Engineer: The target is a bacterial P-II family nitrogen regulator: MKEVKAIIQPFMANHVLDSLHQIEGVSGVMSSEVRCTSAARGNLNPDINTRIELVVPDSLVDKVVDAIQLHAHTGRRGDGRIFVVDVVHAIVIRSGEKQE

The starting nanobody, numbered sequentially like the target, is: EVQLVESGGGLVQAGDSLRLSCTASGRSISDFPVAWFRQAPGKEREFVSVILARTDVSDYADSVRGRFSISADSAKNTVYLQMNSLKPEDTAVYYCAVASLKYIGRAFREEYYDHWGQGTQVTVSS

In silico complex, binder last:
């Protein structure tokens, strides 16, 4: 499984979230506000951005990444970045079930 | 040689529906972004919709969101644009286009697409 993290412009967040919620098997999408400090030529908005995070099976990674990139894209500076991260283990707190 | 052939245009009344088709040869639409653009008389060509057929991910210009639907049939190497609730302002020549690159970061821009169809006329009368 993979964790997908995205830092995107806040005004695009609803489009991205709507797209992600339409993907079969996607649940538990988390969003938060983050303040980014960047050089004038950074890829991120130099003020408030939205961070989106979710964990998905490997089979859904490409679809999730495409959905975020397509729906967050404006073609201008500050469109953001997507990170795909390996999940070594996931543990369900209530049951103690270990997922790999 | 990559070729794109649009079809399905015509004259309709406001509120009607129309389905456009774009059949590609020489390039698989499942591997590259395919988009619809339109150009009304005296205006610049504008983005309408794009699909990434491999992952079935799509997006739309705000002016058509909720009314138009883009889809693909990879077996027929064909992309469709279902246009519902048509308005007179939708009157334009509709072009399909395919990119040579898989990178989607410029999918809204004309220069991203290197092969274009000849266009099909859609006219919506009030």
């Amino acid at each position: 499984m993979k964790e997908v993290k995205a830092i995107i412009q806040p005004f695009m967040a609803n489009h991205v979230l709507d797209s992600l919620h339409q993907i079969e098997g996607v649940s538990g999408v988390m969003s938060s506000e983050v303040r980014c400090t960047s050089a004038a030529r950074g890829n991120l908005n130099p003020d408030i951005n939205t961070r989106i995070e979710l964990v998905v099976p490997d089979s859904l990674v490409d679809k999730v990444v495409d959905a975020i990139q397509l729906h967050a894209h404006t073609g201008r500076r500050g469109d953001g970045r997507i990170f795909v991260v390996d999940v070594v283990h996931a543990i369900v707190i209530r049951s103690g079930e270990k997922q790999e | 040689e990559v070729q794109l052939v649009e079809s399905g245009g015509g004259l309709v009344q406001a509120g009607d529906s129309l389905r456009l088709s774009c059949t590609a040869s020489g390039r698989s639409i499942s591997d590259f972004p395919v988009a619809w653009f339109r150009q009304a008389p005296g205006k610049e060509r504008e983005f309408v919709s794009v699909i990434l057929a491999r992952t079935d991910v799509s997006d739309y210009a705000d002016s058509v969101r909720g009314r138009f639907s883009i889809s693909a049939d990879s077996a027929k190497n064909t992309v469709y644009l279902q246009m519902n609730s048509l308005k007179p302002e939708d009157t334009a020549v509709y072009y399909c286009a395919v990119a040579s690159l898989k990178y989607i970061g410029r999918a809204f821009r004309e220069e991203y697409y290197d092969h274009w169809g000849q266009g099909t006329q859609v006219t919506v009368s009030s």

Analyst: Every structure here is computed rather than measured, so each verdict on binding is a prediction.

Engineer: The binder's Asp56, in CDR2, only grazes the target's Lys63. Is it a worse binder after D56E?

Analyst: No, it is predicted to bind about the same, so Asp56 stays. The longer glutamate finds no lasting partner, although the binder's Phe108 now meets the target's Leu70. This position seems peripheral.

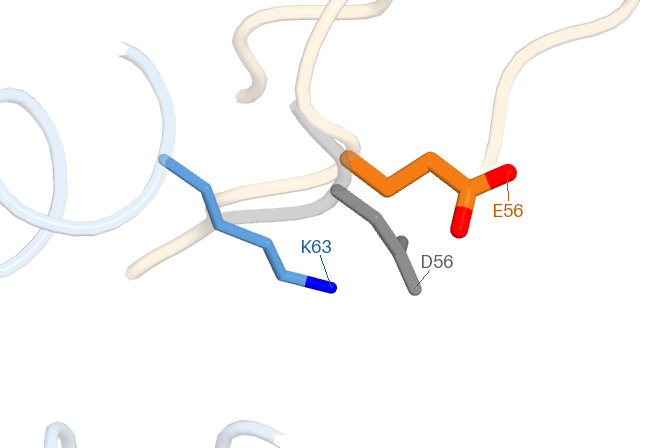
D56E near the target's Lys63, with the old side chain gray, the new one orange and target residues blue. In every panel, a dashed line is a polar contact in that particular model; the description keeps to bonds found in a majority of the models.

Engineer: Next door, Val57 rests against Lys63, Asp66, Ala67 and Leu70 on a target helix. What is your verdict on V57P?

Analyst: A predicted hindrance, so we keep valine. No reliable bound structure emerges. Proline restricts the backbone and removes its amide hydrogen, which may distort the loop where it meets the helix.

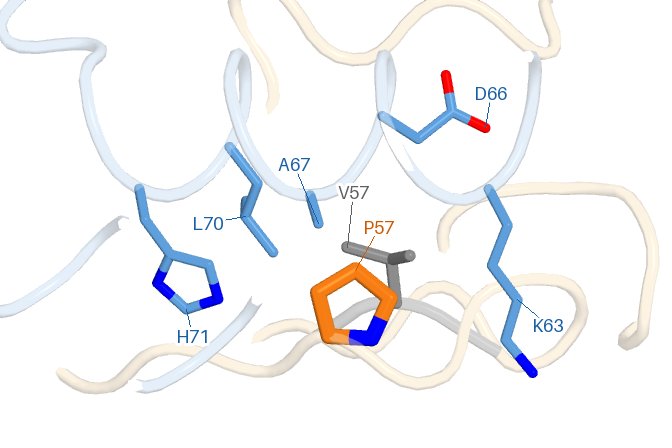
V57P with the target's Lys63, Asp66, Ala67, Leu70 and His71.

Engineer: Arg54, also in CDR2, forms a salt bridge with the target's Asp62. Does R54Y make the binder stickier?

Analyst: No, less sticky in the model, so arginine stays. The mutant's placement is uncertain, but a neutral tyrosine cannot replace the charge pairing, which is a plausible cost.

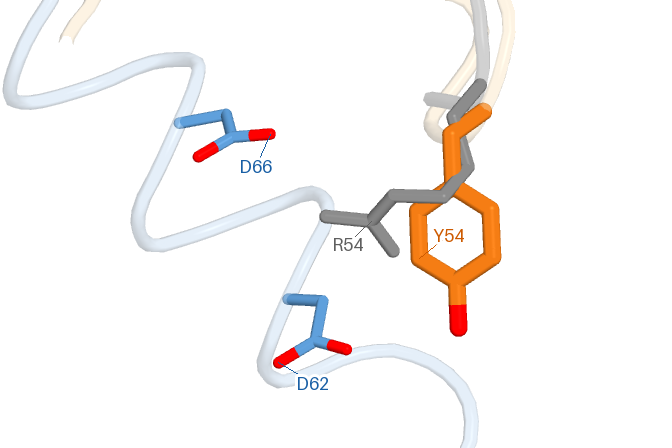
R54Y beside the target's Asp62 and Asp66.

Engineer: Ala99, in CDR3, has no steady contact with the target. Does A99M weaken binding?

Analyst: No, predicted binding improves, and this mutant becomes the working design. Methionine makes no steady contact either, but the binder's Lys102 gains a salt bridge to the target's Asp66. The larger side chain may help position CDR3 indirectly.

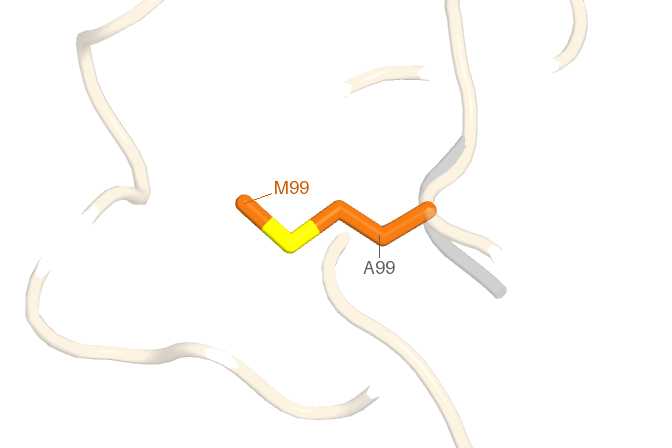
A99M, with no target residue close enough to draw.

Engineer: Further along CDR3, Ile104 leans on the target's Gln69 and Leu70. Is I104L a help, a hindrance or neither?

Analyst: A hindrance, by prediction, and we keep isoleucine. The model cannot place this mutant confidently. Leucine is equally large and similarly hydrophobic but branches farther from the backbone, so shape probably matters.

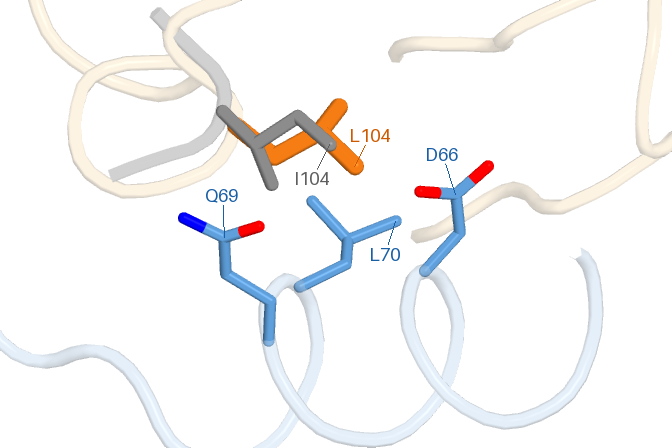
I104L with the target's Asp66, Gln69 and Leu70.

Engineer: Thr55, in CDR2, nestles against the target's Asp62, Lys63 and Asp66, with a hydrogen bond to Asp66 and a backbone one to Lys63. Does T55L add stickiness?

Analyst: No, the mutant is predicted to be far less sticky and is dropped. It has no dependable pose. Leucine cannot hydrogen-bond through its side chain and probably crowds this polar spot.

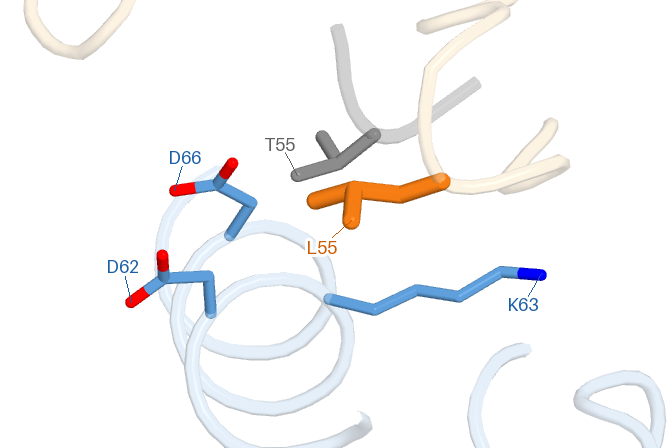
T55L among the target's Asp62, Lys63 and Asp66.

Engineer: T55N puts a polar amide in place of that same threonine. Is binding worse?

Analyst: Yes, far worse in the prediction, again without a trustworthy pose, so threonine stays. Polarity alone seems insufficient, perhaps because asparagine holds its hydrogen-bonding groups at a different distance and angle.

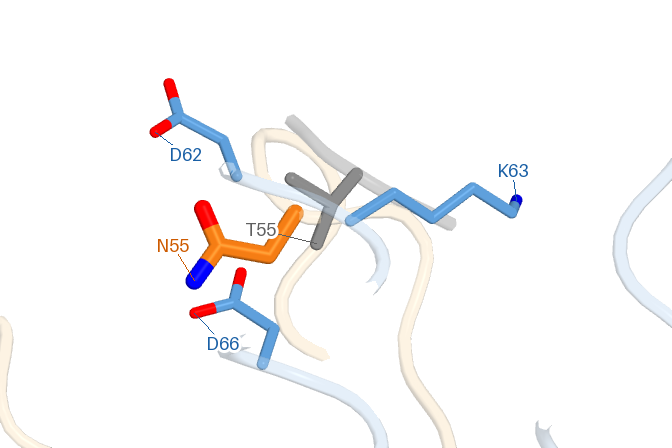
T55N laid onto the earlier design's pose, with the target's Asp62, Lys63 and Asp66.

Engineer: Gly105, in CDR3, makes a backbone hydrogen bond to His73, in a target loop. How do you judge G105Y?

Analyst: A large predicted hindrance, so glycine stays. The bound arrangement becomes uncertain. Tyrosine's ring may not fit, or the loop may need a backbone bend that only glycine adopts easily.

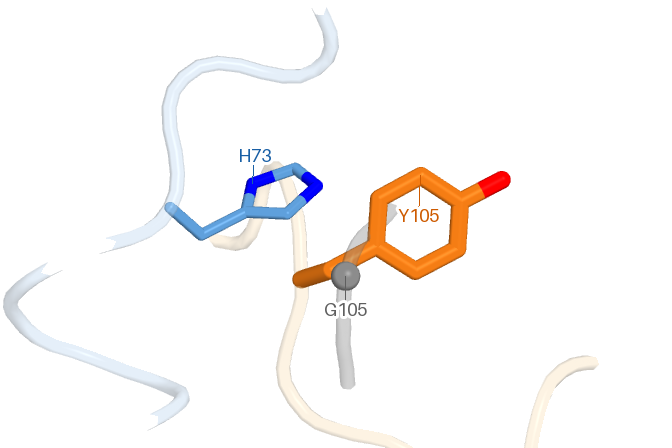
G105Y near the target's His73.

Engineer: Back at Thr55, with its bonds to Lys63 and Asp66, T55S keeps the hydroxyl and removes the methyl. Is that stickier?

Analyst: No, much less sticky as modelled, with no convincing pose, and we keep threonine. A hydroxyl is apparently not enough. The methyl may supply packing and hold the hydroxyl toward Asp66.

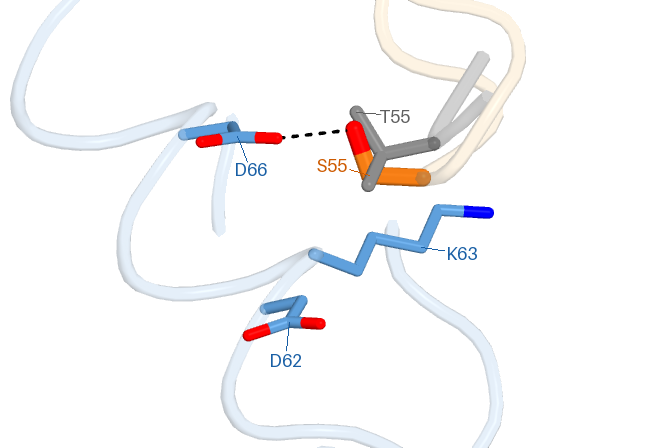
T55S with the target's Asp62, Lys63 and Asp66.

Engineer: T55K puts a positive charge where that threonine touches the acidic Asp62 and Asp66. Does binding suffer?

Analyst: Yes, severely in the prediction, so the working design is unchanged. No reliable pose shows a new salt bridge. Together, these swaps suggest the site needs threonine's compact, branched shape as well as its hydroxyl.

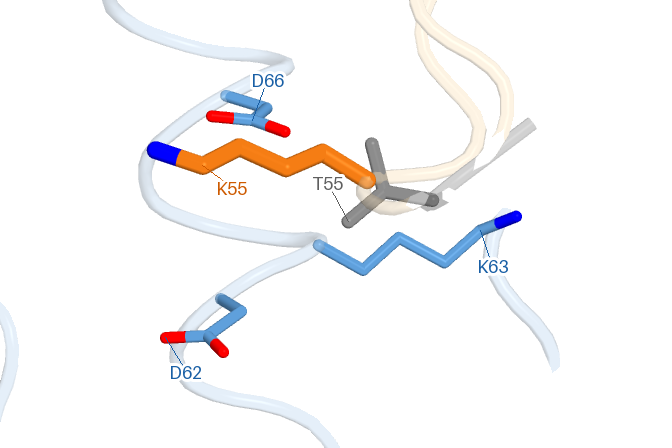
T55K laid onto the earlier design's pose, with the target's Asp62, Lys63 and Asp66.

Engineer: Ser58, in CDR2, hydrogen-bonds through its backbone to the target's His71. Does S58T help or hinder?

Analyst: It is predicted to hinder, so serine stays. The bond survives, and the binder's Ile104 even adds contact with the target's Asp66. The contacts don't explain the loss.

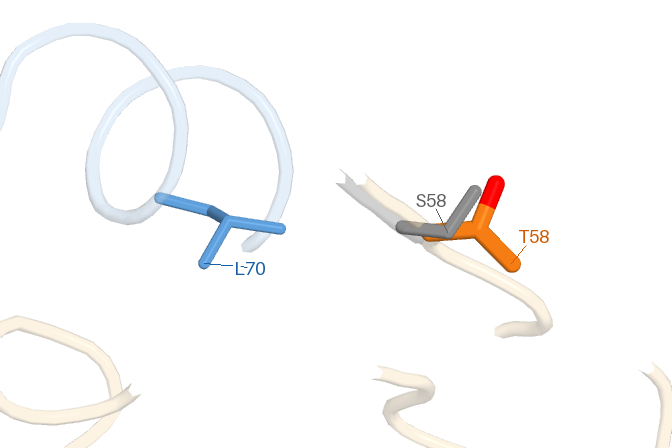
S58T near the target's Leu70.

Engineer: In the working design, Val57 touches the target's Asp66, Ala67 and Leu70. Does V57I make it stickier?

Analyst: Yes, stickier by prediction, and this becomes the working design. Isoleucine keeps those contacts and reaches the target's Lys63, although the binder's Gly105 loses its bond to His73. The extra carbon probably covers the helix better while preserving valine's branching.

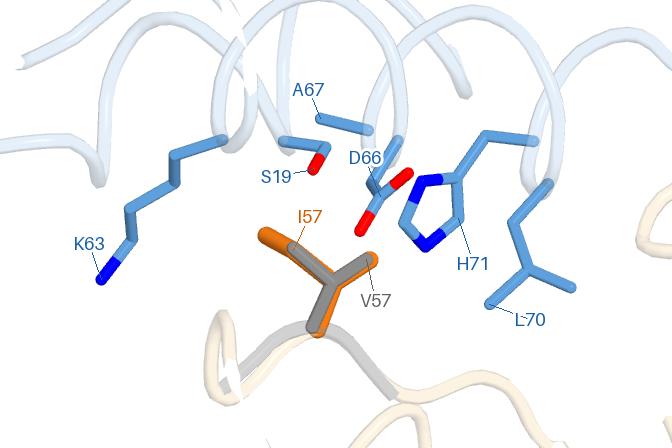
V57I with the target's Ser19, Lys63, Asp66, Ala67, Leu70 and His71.

Engineer: With Ile57 in place, Ile104 still sits against the target's Gln69 and Leu70. Is the binder worse after I104L in this setting?

Analyst: Yes, it is expected to bind far worse, so isoleucine stays. Leucine touches Asp66 and Gln69 but loses Leu70. The binder's Phe108 picks up Leu70 and Gly105 regains its His73 bond, yet neither appears to compensate for the altered fit.

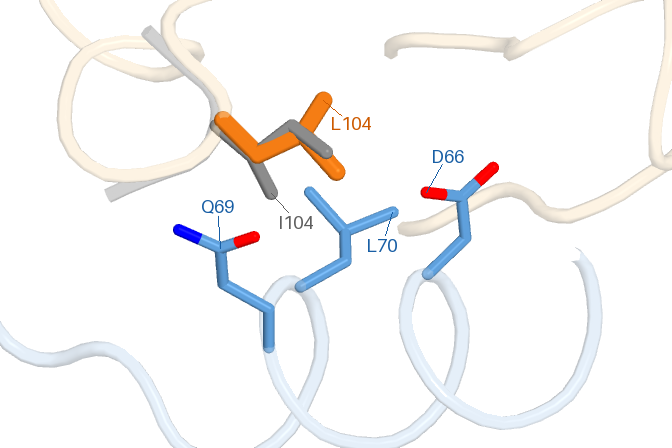
I104L with the target's Asp66, Gln69 and Leu70.

Engineer: Leu101, in CDR3, makes no lasting target contact. What is your verdict on L101K?

Analyst: A predicted help, and it joins the working design. Lysine has no steady partner either, so contacts offer no explanation. A charged side chain might suit a spot exposed to water, but that is conjecture.

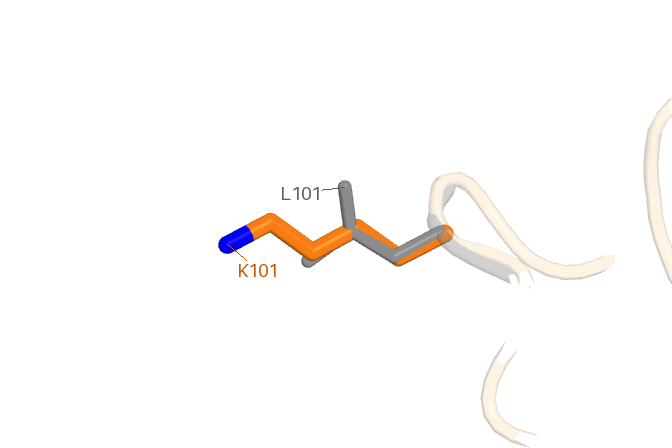
L101K, with no target residue near enough to show.

Engineer: Ser58 still has its backbone bond to the target's His71. Does S58T make this working design stickier?

Analyst: No, less sticky in the model, and we keep serine. That bond persists, but the binder's Thr55 loses its backbone bond to the target's Lys63. Added branching may nudge CDR2, though that loss did not appear with the earlier S58T mutant.

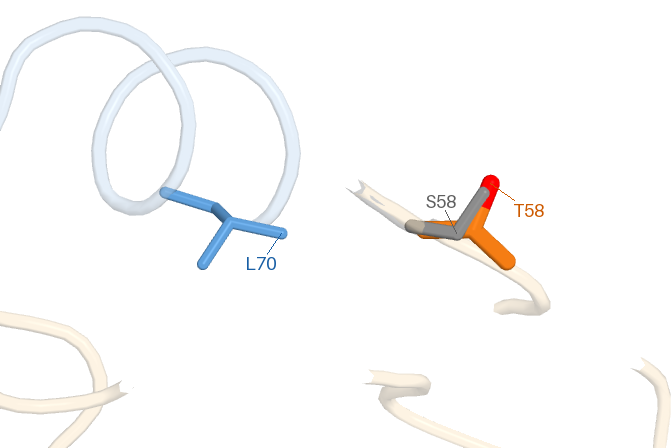
S58T beside the target's Leu70.

Engineer: I104T puts a smaller, polar residue where isoleucine meets the target's Gln69 and Leu70. Is binding worse?

Analyst: Yes, predicted binding is far worse, so Ile104 stays. Threonine touches both residues and the binder's Gly105 regains its His73 bond, but the binder's Leu52 loses Leu70. Given the leucine mutants, this position seems to need both isoleucine's shape and its hydrophobic bulk.

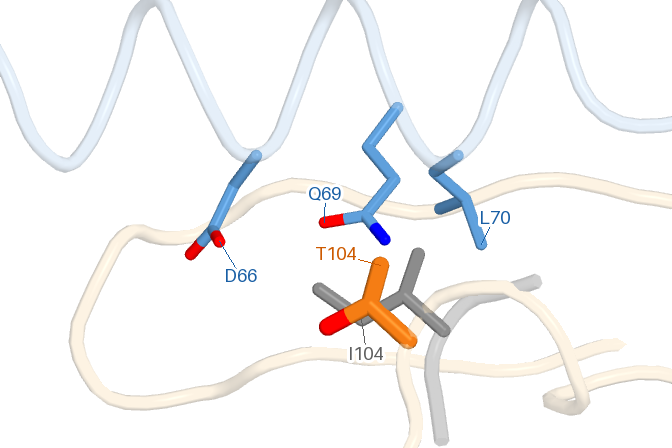
I104T with the target's Asp66, Gln69 and Leu70.

Engineer: Which design comes out best overall?

Analyst: The one carrying A99M, V57I and L101K. It is predicted to bind far better than the start, with moderate confidence in the modelled interface.

Its sequence is: EVQLVESGGGLVQAGDSLRLSCTASGRSISDFPVAWFRQAPGKEREFVSVILARTDISDYADSVRGRFSISADSAKNTVYLQMNSLKPEDTAVYYCAVMSKKYIGRAFREEYYDHWGQGTQVTVSS

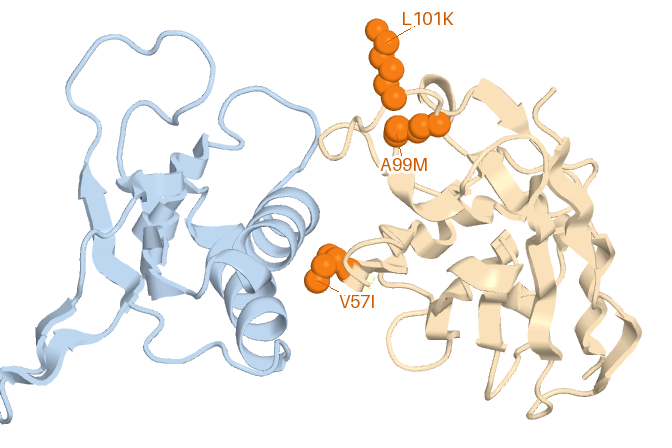
The whole final complex, with the target pale blue, the binder pale orange and side chains that differ from the start as orange spheres.

Engineer: What does this target want from a binder?

Analyst: The predictions favor covering its helical stretch from Asp62 to His71. The target's Leu70 gathers the binder's Val50, Leu52, Ile57, Asp59 and Ile104, with hydrophobic isoleucine preferred at both 57 and 104. The target's Asp66 takes a hydrogen bond from Thr55 and a salt bridge from Lys102. At the edges, the binder's Ser58 bonds through its backbone to His71, Asp59 bonds to His15, and Phe108 rests on His73.

They also favor keeping threonine at binder position 55, serine at 58 and glycine at 105. Arginine beats tyrosine at 54, although its salt bridge is absent from the final model. Methionine at 99 and lysine at 101 appear to help without steady target contact. Avoid proline at 57, a bulky ring at 105, and assuming that similar residues are interchangeable: leucine for Ile104, serine for Thr55 and threonine for Ser58 all weaken predicted binding.